Side-chain changes in a minibinder against a PVC-group serine/threonine protein kinase

The site on this kinase poses a problem of mixed chemistry. A helical patch of exposed leucines and aromatic rings lies beside lysine, arginines and polar loops, so a binder must cover a greasy surface while accommodating its charged border. All structures and binding effects below are computed rather than measured, and they may be mistaken.

Target sequence, possibly one domain of the protein: MEATRKEVLRFDDLTPYLLLKNGNYLYKVPFRGGWAVLKVYYGSRGLLETWSKSLGNVLFEGQTSYLPKTRRRMERECLALWARHGFRTMRVYDDVEVEAPPSQCPPGGYLLLEYVEAPTLEQYLRDPERPQEEKLSVYERWVAEWSRRHAVAEREREPRLMHENGDAGHVFILEDGGFLWFDFEMVYRSRSKVREYLGHEIIQYLWHLLRNTPPELHEPLLEATVRAYSDRERLAFAPRVFLDPPRLLMRVARGIDARRKRGRKPTSKYNVARRLRAKLEAAGP

Starting binder, 92 residues: MELLTVSEEDLDNLEEVLEQFLDFIFDEMSDEERDKLIESLDDFVWVYYPDENGYVFVPEEFAEEVKNMPPEEAIKLALKNLIKELNEVLKQ

The predicted pose of the binder on its target:
């Protein structure tokens, strides 16, 4: 058998395998005696809406466009980039061609990804059967890795080592105790704004954690963040992104801010930022 | 960095041209070039299209004209002017 032949994975209809339809189609498909995730990138809106939101993202927000081909390309690039820096991500099966009805899975419009059977960090922290000490121990290990990723991103001036839409539900806790990161289709572009992006990501993750974990964990999670995050100055910068915005951001935001303000009241993120600042101040020497 | 070149024939494939334009700004331009582009667009305005729930970003002089223009033609006009400004920034 020649080594140049690609494996072909064929489906007459993907409908039975649908996991999720939300901006992309995710299918859990049989593959090699187990499972894989078939992610199909999908344009859900008309041309003008897609164009205007994408232009706003790319030009003024420093983010990827909403175009399906761009989102696929960015996610594939991020999966490789994060792995090169030693962070675990889903494997991409590039040696497999998927054949399915073009209306469900256009050629070149998908990625075939590793299926991961593990709890997310969010699920782990929400589990009522787990002792709080175990949850905080796992959380502190995650914070240490999270801090290490930020250190690499800053050292390399790499804005794509950010998890723009990240939350604790986008991190698996693996059986070996490691962490696997996923969902990379929206990324930042500016090499000069990496510290701002880090600050945003810190508050975004904490905000999501506090919204999605029991209230009795909130103060312990914030305290554990301060204990385990390795760079106090970087962590202290994050509240400033929301509470003390830089003058440059105010100037750039004049044309962008209407979209940012619509239907959004980030008072809970401002409260998270205040609480983090207070914890940092209380931790002292 | 090479100028972004789009012919009139290329505009007939509007989605591909939009992708190339957006990806060029995202992937190929420096932060300084992007900042200069933003500054050069201070006379551009957003014109809302209610039926499409979207906007066109055009020089202010075209704002009234595009209100009565089909959306695809308005996008082409916007893109042509945006590419012109982008290329002026790249020449500097």

Every change is made in the binder. Each mutant is built from, and compared with, the working design, meaning the best design so far.

(1) The mutant carries histidine in place of Glu52 and phenylalanine in place of Tyr55; predicted affinity roughly matches that of the working design. His52 rests on target Leu48 as the glutamate does. Residue 55 bonds to target Ser52 through its backbone, which may explain why the tyrosine hydroxyl seems dispensable. Neither change is kept.

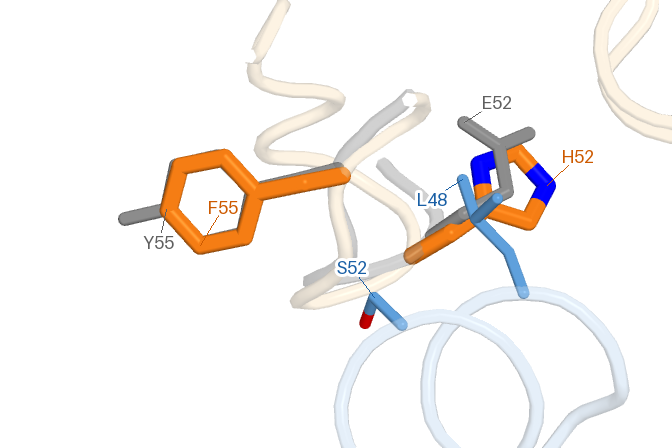
Histidine in place of Glu52 and phenylalanine in place of Tyr55 near target Leu48 and Ser52, with old side chains gray, new ones orange and target residues blue. In every panel, a dashed line is a polar contact in that particular model; the text goes by what most predictions agree on, which may be fewer bonds.

(2) If isoleucine goes in place of Leu14, histidine in place of Phe26 and tyrosine in place of Asp31, the working design is predicted to remain much the better binder. The mutant cannot be placed reliably on the target. Asp31 normally hydrogen-bonds to the target loop from Ser190 to Ser192, a role that a bulky tyrosine would struggle to fill. However, Leu14 and Phe26 also touch the target, so the cause is unresolved. All three changes are dropped.

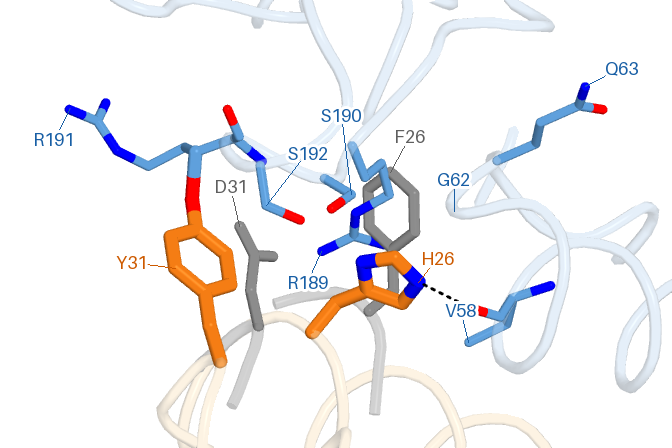
Histidine in place of Phe26 and tyrosine in place of Asp31, with target Val58, Gln63 and Arg189 to Ser192.

(3) The mutant with methionine in place of Leu18 is expected to gain affinity. Both side chains lie against target Leu47 and Trp51. Binder Leu79 now also reaches Trp51, and binder Leu82 reaches target Leu55, although binder Leu14 and Asn53 lose their contacts. The flexible, unbranched methionine may let the neighboring helices settle better around the tryptophan. This becomes the working design.

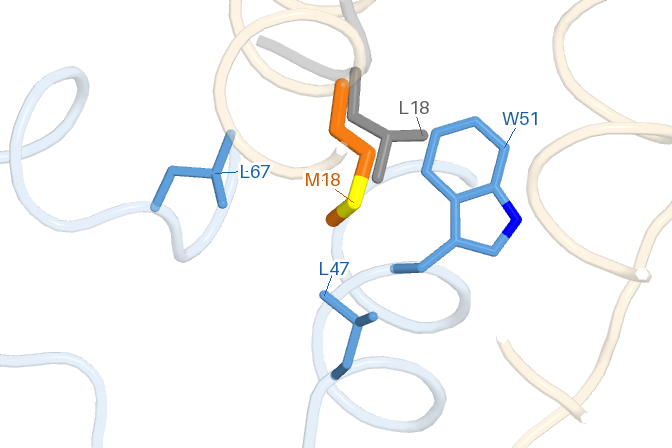
Methionine in place of Leu18, with target Leu47, Trp51 and Leu67.

(4) With alanine in place of Leu86, the binder is predicted to bind about as before. Neither residue makes lasting contact with the target, consistent with a position outside the interface. Leu86 stays.

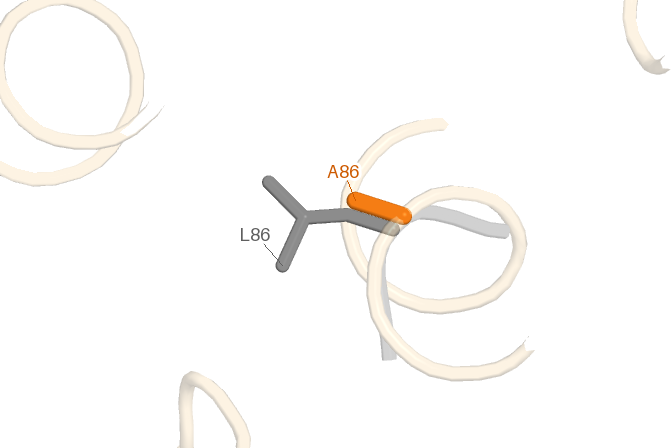
Alanine in place of Leu86, with no target residue close enough to draw.

(5) The modelled interface with tyrosine in place of Phe26, asparagine in place of Asp27 and valine in place of Leu82 is likely far worse. No dependable binding arrangement emerges. The changes add a hydroxyl to a ring already surrounded by target residues, remove the charge that pairs with target Arg73, and shorten a side chain touching target Trp51 and Leu55. Any of these could be responsible, and none is kept.

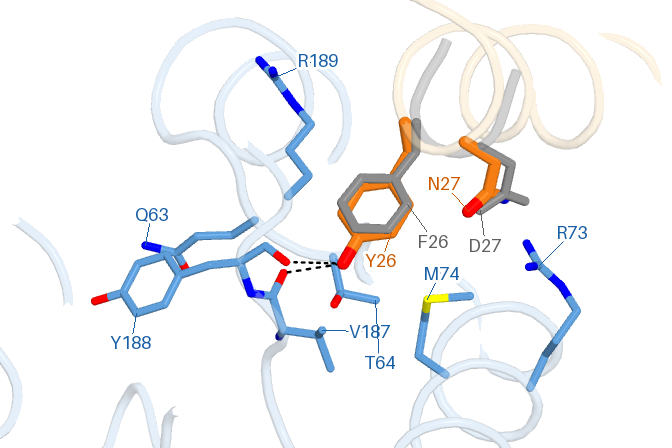
Tyrosine in place of Phe26 and asparagine in place of Asp27, with target Gln63, Thr64, Arg73 and Arg189.

(6) The mutant carries lysine in place of Glu19 and phenylalanine in place of Ile25; predicted affinity falls sharply. The model gives no trustworthy complex. Glu19 normally lies against target Leu67 and Lys69, where a positive charge could be repelled, while Ile25 meets target Val58, where a ring might not fit. This mutant cannot separate the two effects and is set aside.

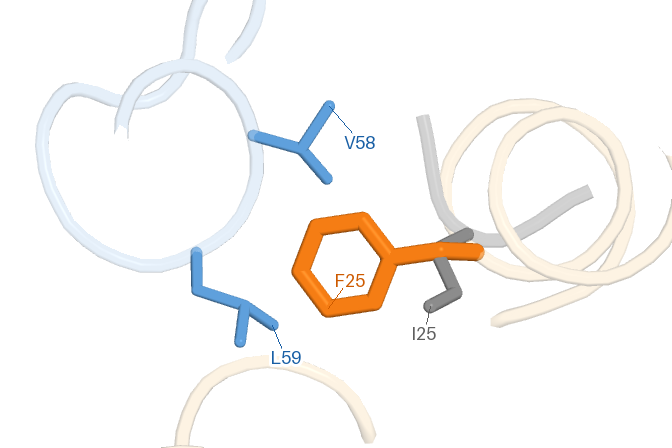
Phenylalanine in place of Ile25, with target Val58 and Leu59.

(7) With asparagine in place of Phe26, aspartate in place of Glu39 and asparagine in place of Glu52, the mutant is predicted to outperform the working design by a wide margin. Phe26 spreads across target Gln63, Thr64, Met74 and Val187 to Arg189. The smaller Asn26 hydrogen-bonds to the Gln63 backbone, touches target Val58 and keeps its own backbone bond to Arg189. Binder Asp27 gains a salt bridge to Arg189, binder Asp31 bonds to the backbone of target Arg191 and Ser192, and binder Arg34 no longer sits close to the like charge of Arg189. Residue 39 stays off the interface, and residue 52 still touches target Leu48. A better fit around position 26 is a plausible explanation, though no mutant isolates it. All three changes are carried forward.

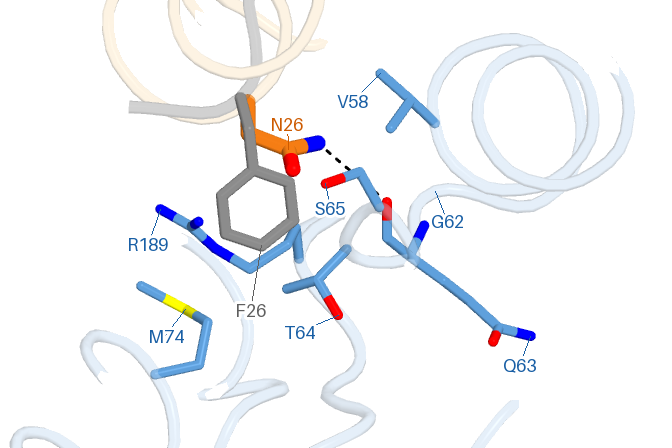
Asparagine in place of Phe26, with target Val58, Gln63, Thr64, Met74 and Arg189.

(8) The mutant with tryptophan in place of Val56 is expected to lose much of its affinity. The ring touches target Leu48, as valine does, but binder Trp46, Asn53 and Glu72 lose contact with target Ser52, Glu49 and Leu47, respectively. The added bulk probably displaces its neighbors without finding a new partner. Val56 stays.

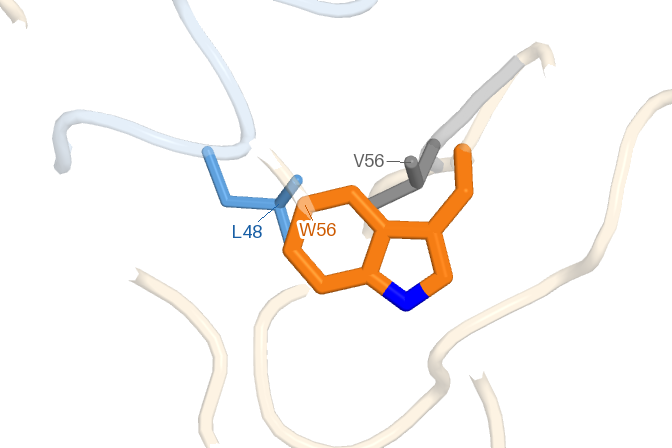
Tryptophan in place of Val56, with target Leu48.

(9) With tyrosine in place of Phe21 and threonine in place of Arg34, the binder is predicted to bind much less avidly. Phe21 leans on target Trp51, whereas Tyr21 has no consistent partner. Arg34 reaches target Leu59 and hydrogen-bonds to target Ser190, whereas the short threonine only grazes target Arg189. The Asn26 bond to target Gln63 and the Asp27 bridge to Arg189 also disappear. Either change could account for the loss, and both are dropped.

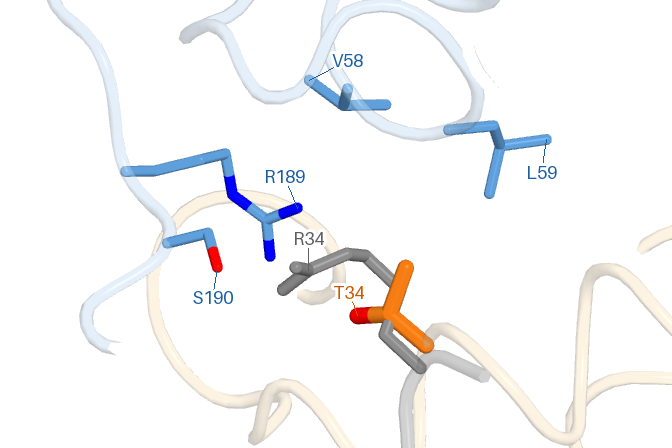
Threonine in place of Arg34, with target Val58, Leu59, Arg189 and Ser190.

(10) The computed interface with tyrosine in place of Ile38 is likely much poorer. Both residues touch target Phe60, and the only loss elsewhere is the packing of binder Asp31 against target Ser192. These contacts do not explain so large an effect. Ile38 stays.

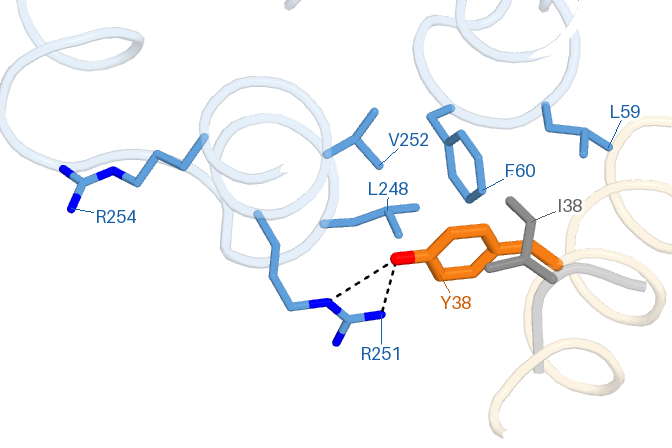
Tyrosine in place of Ile38, with target Leu59, Phe60, Leu248 and Arg251.

(11) The mutant carries lysine in place of Glu19 alone; predicted affinity decreases greatly. Lys19 keeps the contact with target Leu67 but loses that with target Lys69, as expected if the two positive charges repel. Farther along the helix, binder Asn26 loses its hold on target Val58, Gln63 and Arg189. The charge reversal could therefore have been enough to cause the loss in mutant 6. Glu19 stays.

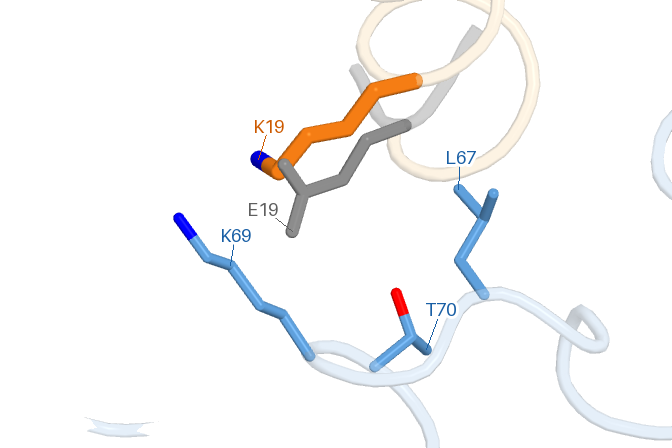
Lysine in place of Glu19, with target Leu67, Lys69 and Thr70.

(12) If valine goes in place of Asp27 and glutamate in place of Gly54, the working design is expected to bind far better than the mutant. The mutant's position on the target is uncertain. Valine cannot reproduce the salt bridges to target Arg73 and Arg189, and glutamate would put bulk and negative charge near target Glu49, which the glycine only brushes. Both are possible causes, and neither change is kept.

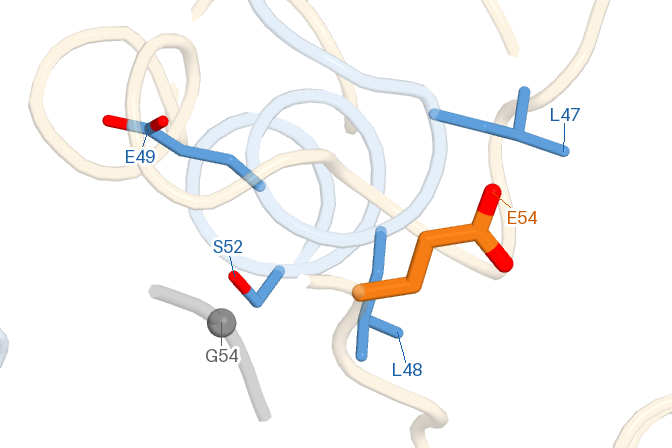
Glutamate in place of Gly54, laid onto the earlier design's pose, with target Leu47, Leu48, Glu49 and Ser52.

(13) The mutant with arginine in place of Glu2 and phenylalanine in place of Leu22 is predicted to gain affinity. Phe22 keeps the leucine's contacts with target Trp51, Ser54, Leu55, Val58 and Ser65 and extends to target Leu67. Binder Glu15 also reaches Leu67, and binder Pro71 meets target Leu48, though Asn26 and Trp46 give up some contacts. Residue 2 has no regular target partner in either form. Fuller coverage of the greasy patch by the ring is thus the likelier cause, but an effect of the altered charge is not excluded. Both changes enter the working design.

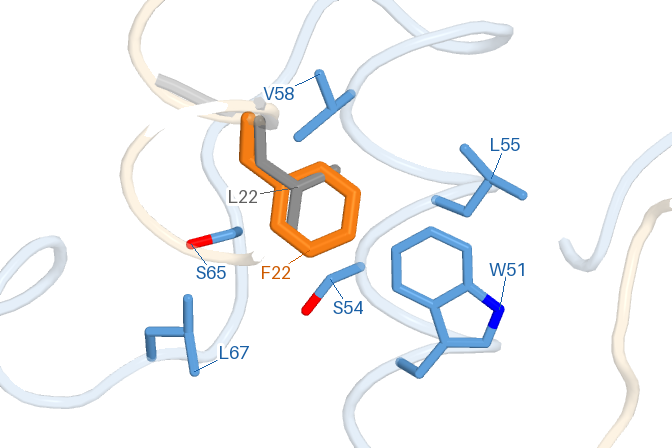
Phenylalanine in place of Leu22, with target Trp51, Ser54, Leu55, Val58, Ser65 and Leu67.

(14) With isoleucine in place of Leu14 and arginine in place of Gly54, predicted binding is far weaker. Ile14 sits more firmly on target Leu47, and Arg54 touches target Leu48 and forms a salt bridge with target Glu49, while binder Ile38 loses target Leu59. The largely favorable contacts do not account for the result. Together with mutant 12, it suggests that position 54 may need glycine's small size or backbone freedom, although neither mutant tests this alone. Both changes are dropped.

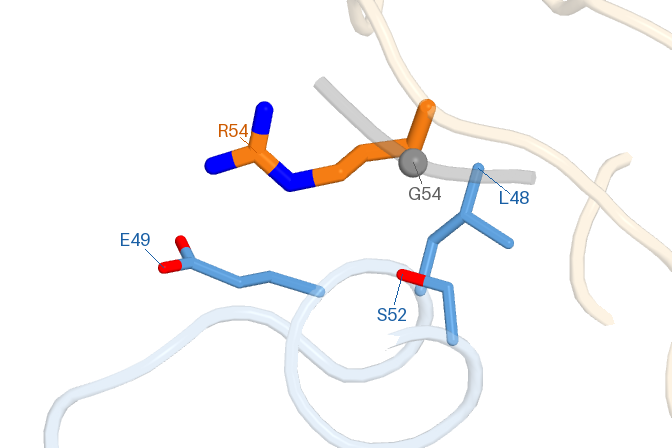
Arginine in place of Gly54, with target Leu48, Glu49 and Ser52.

(15) The predicted interface with methionine in place of Pro71, leucine in place of Ile75 and glutamine in place of Ala78 is likely much worse. Met71 and Leu75 keep their predecessors' partners, and Gln78 hydrogen-bonds to target Trp51, which alanine scarcely reaches. However, binder Asp23 loses its bond to target Thr70, and binder Glu15 leaves target Leu67. Reshaping one helix may shift another, but the responsible change is unknown. None is kept.

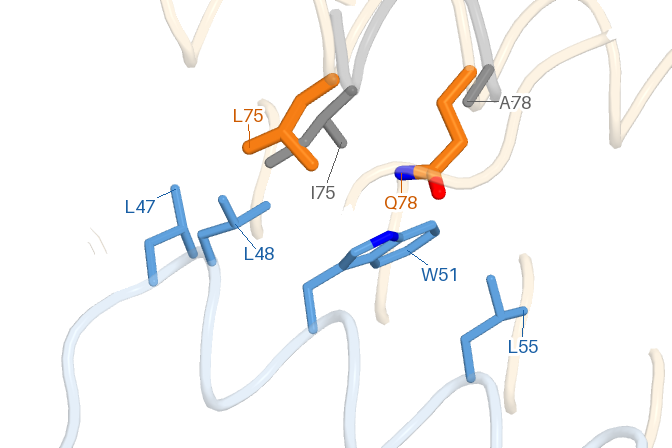
Leucine in place of Ile75 and glutamine in place of Ala78, with target Leu47, Leu48, Trp51 and Leu55.

(16) The mutant carries alanine in place of Phe22; computed affinity drops steeply. Of the surface covered by the ring, alanine reaches only target Val58. Binder Asp23, Asp27 and Asp31 also lose polar links to target Thr70, Arg73 and Arg191, respectively. As with mutant 13, this suggests that nonpolar bulk here helps seat the binder. Phe22 stays.

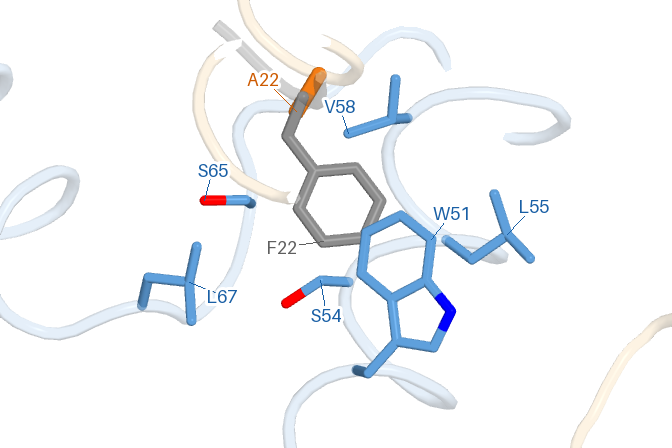
Alanine in place of Phe22, with target Trp51, Ser54, Leu55, Val58, Ser65 and Leu67.

The best design overall is mutant 13, which is predicted to bind far better than the starting binder through a confidently modelled interface. Its changes from the start are Arg2, Met18, Phe22, Asn26, Asp39 and Asn52.

Final binder: MRLLTVSEEDLDNLEEVMEQFFDFINDEMSDEERDKLIDSLDDFVWVYYPDNNGYVFVPEEFAEEVKNMPPEEAIKLALKNLIKELNEVLKQ

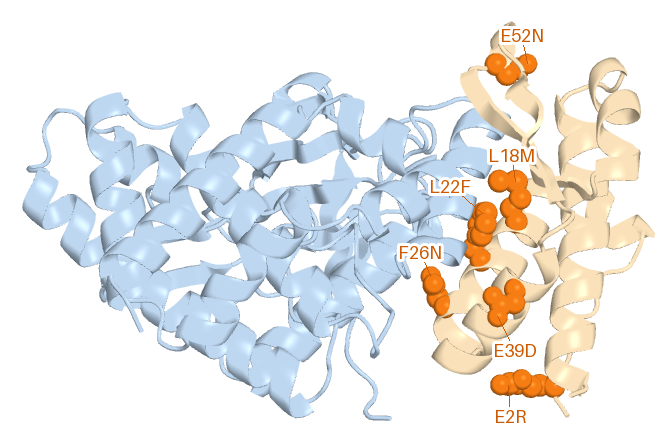
The whole final complex, with the target pale blue, the binder pale orange and the side chains that differ from the start as orange spheres.

The predictions favor a closely fitted nonpolar center with an acidic border. Binder position 22 calls for a large hydrophobic side chain, with phenylalanine the best seen, and position 18 favors methionine over leucine. Together with binder Phe21, Ile75, Leu79 and Leu82, these residues surround target Trp51, while binder Ile38, Trp46 and Phe57 cover target Phe60.

At the border, the favored design pairs binder Glu19 with target Lys69, Asp23 with target Thr70 and Arg73, Asp27 with target Arg73 and Arg189, and Asp31 with the target loop from Ser190 to Ser192. A small hydrogen-bonding residue appears to suit binder position 26. Of these border positions, only 19 is tested alone.

The predictions most clearly disfavor lysine at binder position 19, alanine at 22, tyrosine at 38 and tryptophan at 56. Less directly, they argue against removing the charge of binder Asp27 or replacing binder Gly54 with a long side chain, even one that adds a salt bridge.